Researcher: The target is an antitoxin SocA-like Panacea domain-containing protein from Alphaproteobacteria: MANNRVYPLWLVNTFLDKYGANGDISHMKAQKLAYLTHGHWLQTHDEPFLSENPQVWTYGPVFSTLYQDLKDYRNEIISHPVVFAFDDDPENPTRVTDPEIVSVVEKVWKKYGKCSGTSLSDLTHAPNSPWSEMAKKYNYRVPKGLEIPVDLIKKHYRTQVPSLD

The starting nanobody is: QVQLVESGGGSVQAGGSLRLSCAASGVTLSEKAMGWFRQAPGKQREFVAAIIYEGGVTYYADSVKGRFTITRDNAKNTMYLQMDSLKPEDTAVYYCNAKDYSSREPRYDYWGQGTQVTVSS

Predicted starting complex, target first:
């Protein structure tokens, strides 16, 4: 019954609403911020809040629906929330308002917000990262669409990543 | 030339079922965000369900969740709405909609002509 989860774009819109004006948020950085929020959420929660798992892509973990939403920005800075295809009001793009999720967003930004997308990519490619474990399992010949399982991310974040608190 | 043609509407008693179809031409459904909207007399058009992205991720309005199922048959370039446990409140004209994913430009909405669904008590 956990099928009313947050879409990755809505999470990114919370970052963009709060920090987009000065946050230097590219598509790559948005992907990494969403992934880090997903991972840190799993440090303290058994169930994910996002509607999909990240996938193993060349430049690290990627939420495929978020890629489709942001690909037209290419490598440009995204300064404002992005309209979801089915938003009722294009002038008011959907974003996450749940205080518990927003708290994690704020902590993730405090820790990682000044990092470049490139440095965050390096972090998510690190040896023994969930991405690296999946890539190694498939001898670096990863099937299209291969997801990184929740349990792998949860184990990594609970055992190898410091708490945000 | 893009055309969206709805079919499957009609009259049914409360508790009954209907299946709507939206056949598309001039556009490939798997490349669009596809959805169903409905409009009852005197009310604003409201979102019902959507299926988007290559993987077919689905979205539902709270009022229909658990009762309606949206699906897509890419081979037939057709989207469906299975409507079960229908209520008089579901009475409306149902519209098929297609949108581009892109959020940088004004989105082009393609709309069907609508099909009437009437649910009698």
């Amino acid at each position: 019954m956990a099928n009313n989860r947050v879409y990755p774009l809505w999470l990114v819109n919370t970052f963009l609403d709060k920090y987009g004006a000065n946050g230097d948020i590219s598509h790559m950085k948005a992907q990494k911020l969403a992934y880090l929020t997903h991972g840190h959420w799993l440090q303290t929660h058994d169930e994910p809040f996002l509607s999909e798992n990240p996938q193993v892509w060349t430049y690290g973990p990627v939420f495929s629906t978020l890629y489709q939403d942001l690909k037209d920005y290419r490598n440009e800075i995204i300064s404002h929330p992005v309209v979801f295809a089915f938003d009722d009001d294009p002038e008011n793009p959907t974003r996450v308002t749940d205080p518990e999720i927003v708290s994690v967003v704020e902590k993730v930004w405090k820790k990682y917000g000044k990092c470049s997308g490139t440095s965050l990519s390096d972090l998510t490619h690190a040896p023994n990262s969930p991405w690296s474990e999946m890539a190694k399992k498939y001898n670096y010949r990863v099937p299209k669409g291969l997801e990184i399982p929740v349990d792998l991310i949860k184990k990594h974040y609970r055992t190898q990543v410091p708490s945000l608190d | 030339q893009v055309q969206l043609v709805e079919s499957g509407g009609g009259s049914v008693q409360a508790g009954g079922s209907l299946r709507l179809s939206c056949a598309a031409s001039g556009v490939t459904l798997s490349e669009k965000a596809m959805g169903w909207f409905r409009q009852a007399p005197g009310k604003q058009r409201e979102f019902v369900a959507a299926i988007i992205y290559e993987g077919g991720v689905t979205y539902y309005a709270d009022s229909v969740k658990g009762r309606f199922t949206i699906t897509r048959d890419n081979a037939k370039n057709t989207m469906y709405l299975q409507m079960d446990s229908l209520k008089p409140e579901d009475t409306a004209v149902y519209y098929c909609n297609a949108k581009d994913y892109s959020s940088r430009e004004p989105r082009y909405d393609y709309w069907g002509q609508g099909t009437q669904v009437t649910v009698s008590s």

Modeller: All structures and effects on binding here are computed predictions, not measurements.

Researcher: Numbering sequentially along each chain, the first variant is M34→W/A50→S/S103→W. The binder's M34 grazes target F86, A50 rests against it, and S103 hydrogen-bonds to the backbone of target D69. What happens?

Modeller: The modelled interface deteriorates, so the starting design remains the parent, the best so far. No reliable pose emerges. Bulky tryptophans or a hydroxyl beside F86 could be responsible, but their effects cannot be separated.

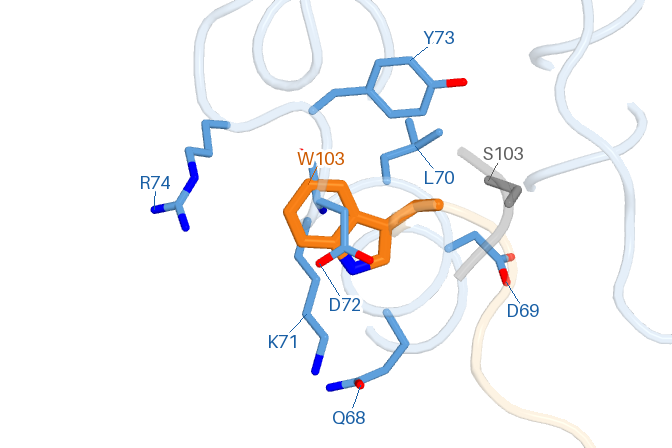
S103→W overlaid on the parent's pose near target D69 and D72, with the old side chain gray, the new orange and target residues blue. Throughout, dashed lines are the polar contacts of just the one model drawn; the text counts only contacts that most of the models share.

Researcher: What about Y53→N/Y101→L? Binder Y53 lies against target T65, Q68 and D69 and hydrogen-bonds to D69, while Y101 just reaches Q68.

Modeller: This pair makes the modelled interface deteriorate, leaving the binder's placement uncertain. Asparagine may be too short to replace Y53 on that helix, though the leucine could also contribute.

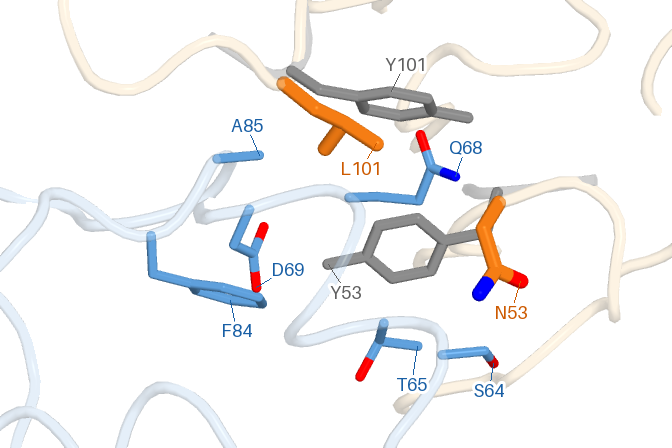
Y53→N/Y101→L with target T65, Q68, D69, F84 and A85.

Researcher: In CDR2, Y59 sits against target Y7 and F84. How does Y59→W fare?

Modeller: The modelled interface holds steady, and the parent stays. Tryptophan touches target N4, W10, F84 and F86 but leaves Y7, apparently trading one aromatic fit for a comparable one.

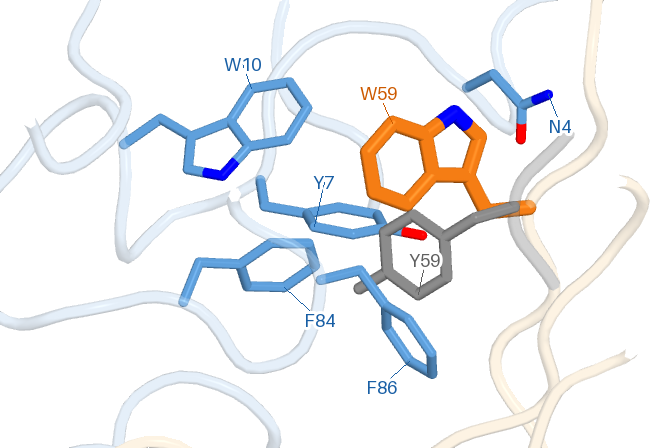
Y59→W among target N4, Y7, W10, F84 and F86.

Researcher: And Y101→R alone, replacing the CDR3 tyrosine that skims target Q68?

Modeller: The modelled interface deteriorates, with no dependable pose. Such a faint original contact does not explain the loss.

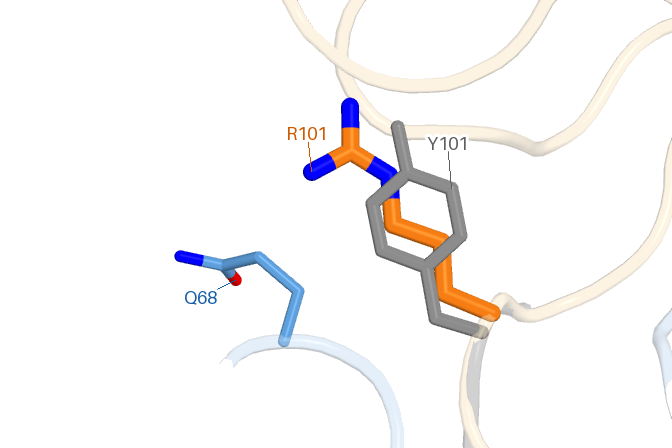
Y101→R beside target Q68.

Researcher: Y59→N/R107→Q replaces the ring on target Y7 and F84, and an arginine that hydrogen-bonds to the target backbone at F84 and A85. What follows?

Modeller: Here the modelled interface deteriorates, and the binder cannot be placed with confidence. The smaller amides may sacrifice aromatic packing, backbone bonds or both.

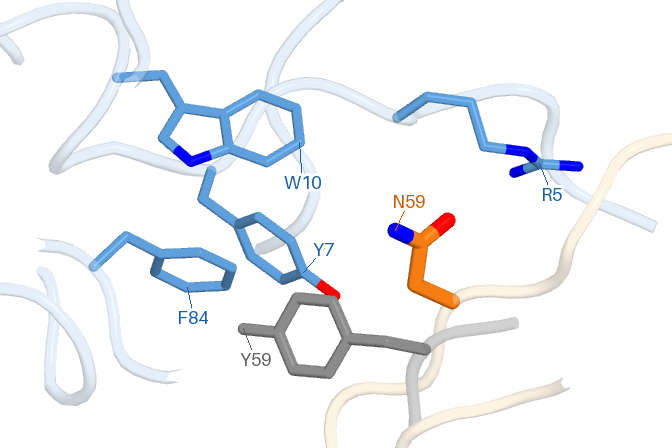
Y59→N near target Y7, W10 and F84.

Researcher: Binder R104 leans on target D72 and Y73, bonds to the D72 backbone and forms a salt bridge with E76. What does R104→N do?

Modeller: It causes the modelled interface to deteriorate. The new contacts are uncertain, but short, neutral asparagine probably lacks the reach and charge that suit this acidic patch.

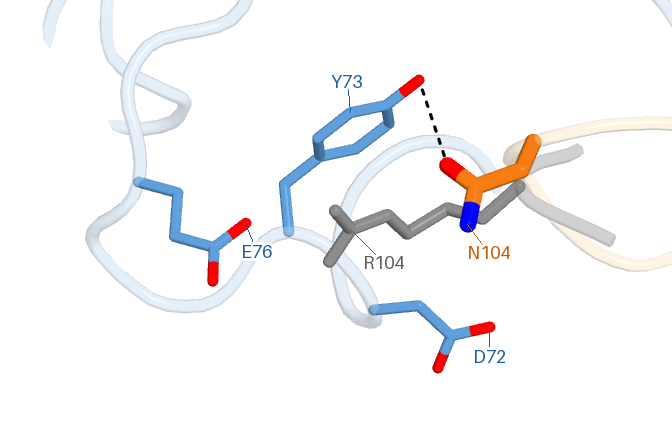
R104→N with target D72, Y73 and E76.

Researcher: How about N97→D, at a binder position that only brushes target F86?

Modeller: The modelled interface is essentially unchanged, so N97 stays. Aspartate brushes F86 too, and may be too peripheral to matter. Binder K65 gains a bond to the target's N3 backbone and Y101 meets target A85, without net benefit.

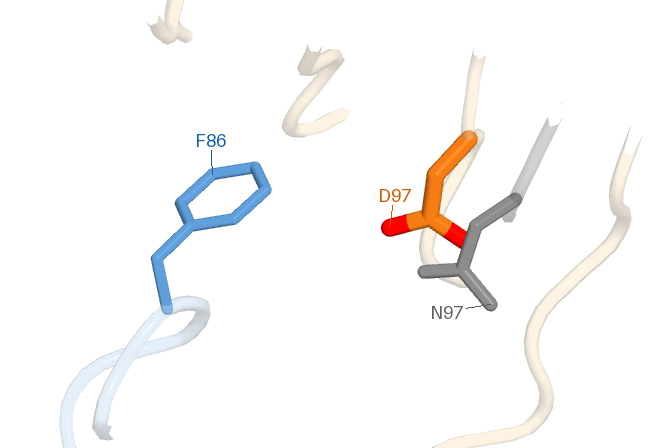
N97→D beside target F86.

Researcher: In CDR1, A33 rests on target F86. What comes of A33→P?

Modeller: The modelled interface improves, and this becomes the parent. Proline contacts both A85 and F86, while binder Y101 settles against target F84 and A85 and bonds to the V83 backbone. The nonpolar ring probably adds packing and may stiffen CDR1 against this hydrophobic loop.

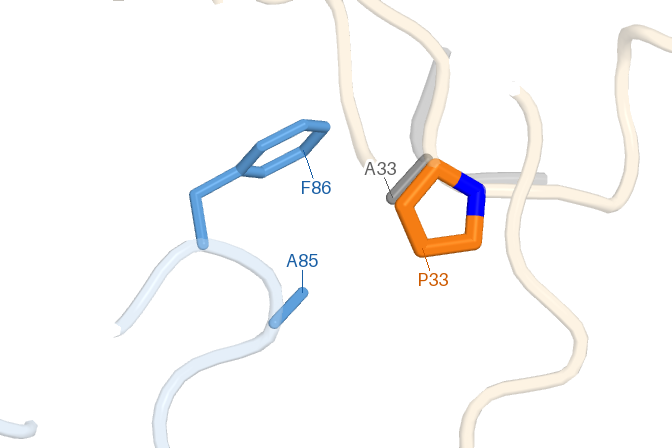
A33→P with target A85 and F86.

Researcher: Y53→M replaces the tyrosine that lies along target T65, Q68 and D69 and bonds to D69. What is the result?

Modeller: The modelled interface deteriorates sharply. Methionine keeps T65 and Q68 but loses D69 entirely. Binder I52 picks up target Y7, while Y59 loses target F84. Hydrophobic bulk alone seems insufficient without tyrosine's ring and hydroxyl.

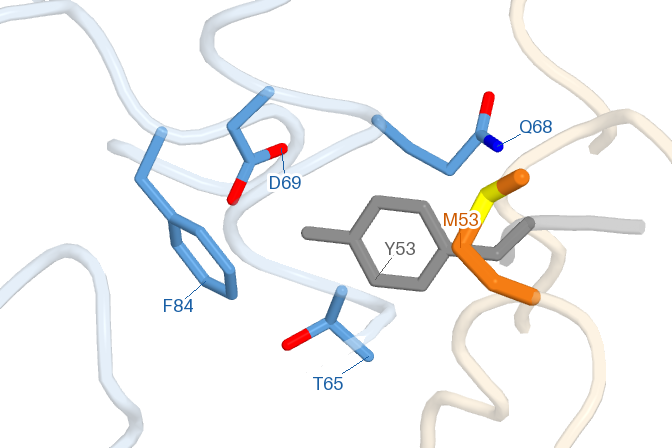
Y53→M near target T65, Q68, D69 and F84.

Researcher: And Y53→D, at that same contact with the target helix?

Modeller: There is a large deterioration in the modelled interface, and no trustworthy pose. Aspartate removes the ring and would bring negative charge near target D69, plausibly repelling it.

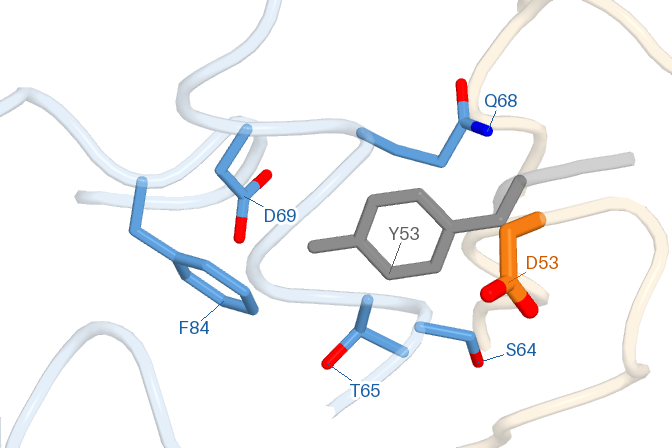
Y53→D near target S64, T65, Q68 and D69.

Researcher: Consider E54→H/R104→L/R107→Y. Binder E54 has no consistent partner, and R104 engages target D72, Y73 and E76. In this parent, R107 touches target A85 and bonds to the backbone of F84, A85 and D87.

Modeller: The modelled interface deteriorates badly, and the pose is unresolved. Losing two positive, hydrogen-bonding side chains near acidic target residues is a likely cause, though no single change is isolated.

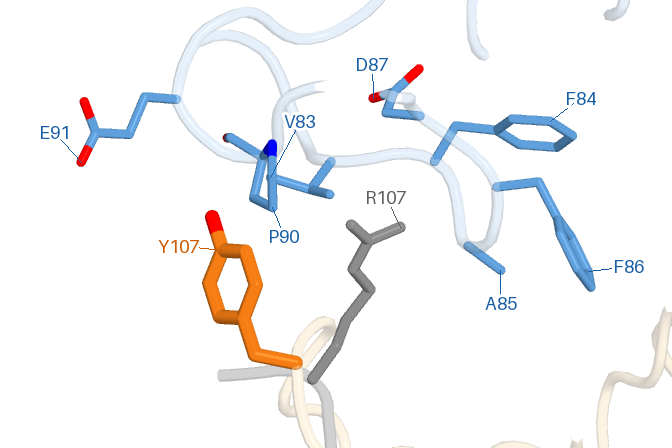
R107→Y overlaid on the parent's pose near target F84, A85 and D87.

Researcher: Binder Y101 now lies over target V83, F84 and A85 and bonds to the V83 backbone. What does Y101→F do?

Modeller: It leaves the modelled interface about level, and tyrosine is retained. Phenylalanine keeps the packing without the bond, suggesting that the ring does most of the work here. Binder S102 also loses its bond to target D72, and R107 its packing on A85.

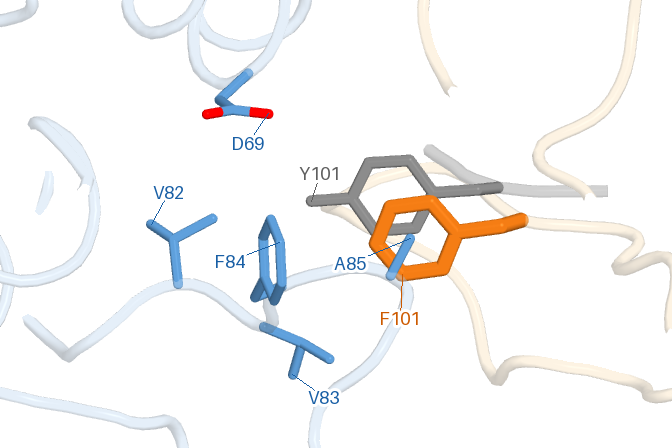
Y101→F with target V83, F84 and A85.

Researcher: What about G35→E, where the binder's glycine lightly touches target F86?

Modeller: The modelled interface deteriorates severely. No convincing pose remains, but glutamate would probably push bulk and charge into the hydrophobic pocket that holds F86.

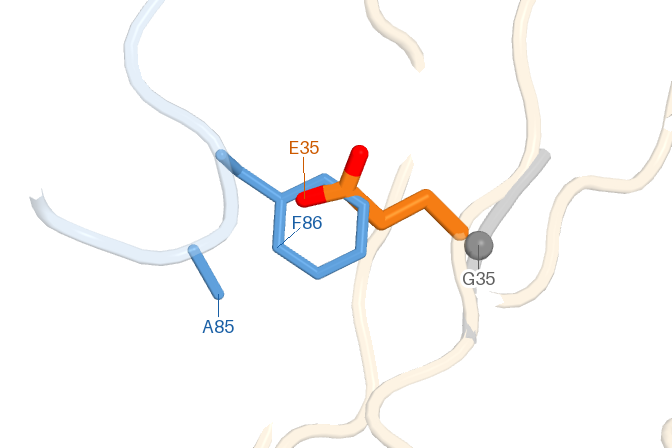
G35→E overlaid on the parent's pose beside target A85 and F86.

Researcher: S103→G/R104→K alters the serine bonded to the target's D69 backbone and the arginine on D72, Y73 and E76. How does it compare?

Modeller: Together they improve the modelled interface, and both enter the parent. G103 bonds to D69 backbone to backbone. K104 keeps the packing and the E76 salt bridge, though not the D72 backbone bond. Elsewhere, binder E54 gains a salt bridge with target K144, I52 meets target Y7, and Y101 replaces Y53 in packing against D69. Glycine may let the loop resettle while lysine preserves the charge, but neither can be credited alone.

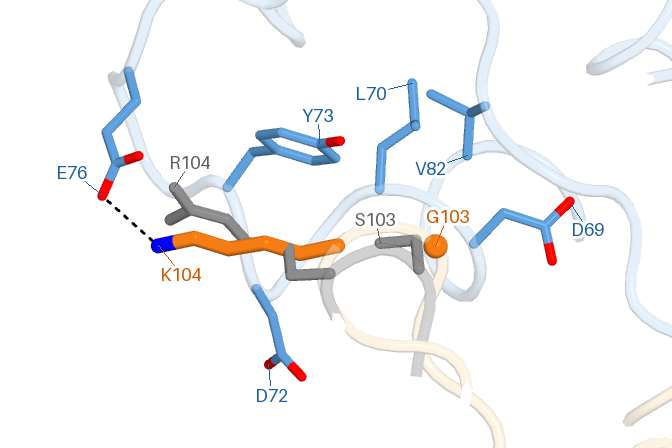
S103→G/R104→K with target D69, D72, Y73 and E76.

Researcher: Next is T28→I/R107→F/Y108→D. In the current parent, none of these binder residues, R107 included, contacts the target consistently.

Modeller: The modelled interface improves, and all three are carried forward. F107 rests on target V83 and A85, I28 and D108 make no lasting contact, and binder Y101 leaves target F84. A ring against nonpolar side chains is a plausible explanation, although the other changes could act indirectly.

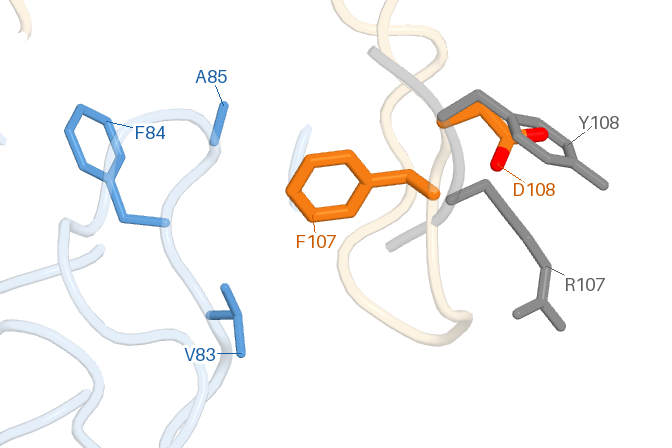
R107→F/Y108→D with target V83, F84 and A85.

Researcher: Binder E105 has no regular target partner. What happens with E105→N?

Modeller: The modelled interface deteriorates, so glutamate stays. Asparagine finds no partner either. Binder K65 gains target N3 and Y101 regains F84, but F107 loses V83 and A85. Position 105 may therefore help shape CDR3.

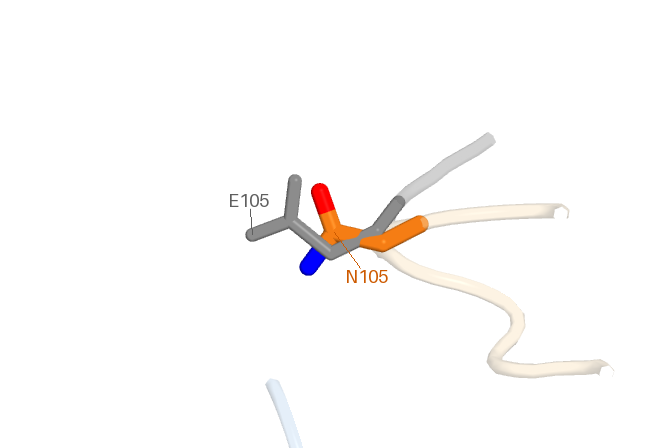
E105→N, with no target residue close enough to draw.

Researcher: And G55→A, at a CDR2 position without a stable target contact?

Modeller: With alanine the modelled interface improves, and the change is kept. A55 only grazes target E52, S64 and T65, but binder V57 now meets target Y7 and S51. The methyl group may favor a loop shape that brings V57 closer.

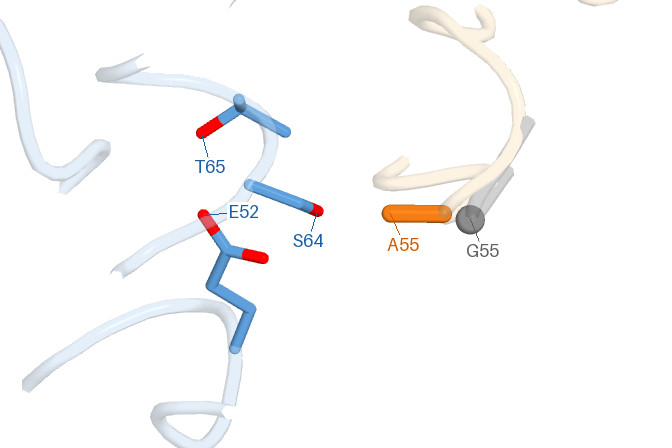
G55→A near target E52, S64 and T65.

Researcher: Which design is best overall?

Modeller: The one carrying T28→I/A33→P/G55→A/S103→G/R104→K/R107→F/Y108→D. Its modelled interface improves greatly on the start and is confidently predicted. Its sequence is: QVQLVESGGGSVQAGGSLRLSCAASGVILSEKPMGWFRQAPGKQREFVAAIIYEAGVTYYADSVKGRFTITRDNAKNTMYLQMDSLKPEDTAVYYCNAKDYSGKEPFDDYWGQGTQVTVSS

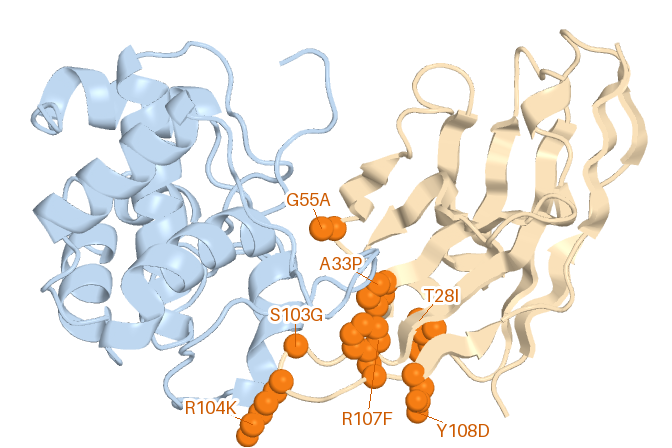
The final complex, with the target pale blue, the binder pale orange and side chains that differ from the start as orange spheres.

Researcher: What does this target want from a binder?

Modeller: The predictions favor a hydrophobic pocket for target F86, lined by binder P33, F37, F47, A50 and I52 and flanked by K99, with glycine left at 35. They favor aromatic rings at 59, 101 and probably 107 along target V83 to A85, and alanine at 55, with V57 reaching target Y7 and S51.

Along the target's acidic stretch, they favor binder Y53 and the backbone of G103 bonding to D69, and a long, positive side chain at 104 for E76. Binder E54 complements target K144.

They disfavor acidic bulk at 35, replacing Y53, putting arginine at 101 and removing the charge at 104. They also favor keeping E105 over asparagine, even though it makes no lasting contact with the target.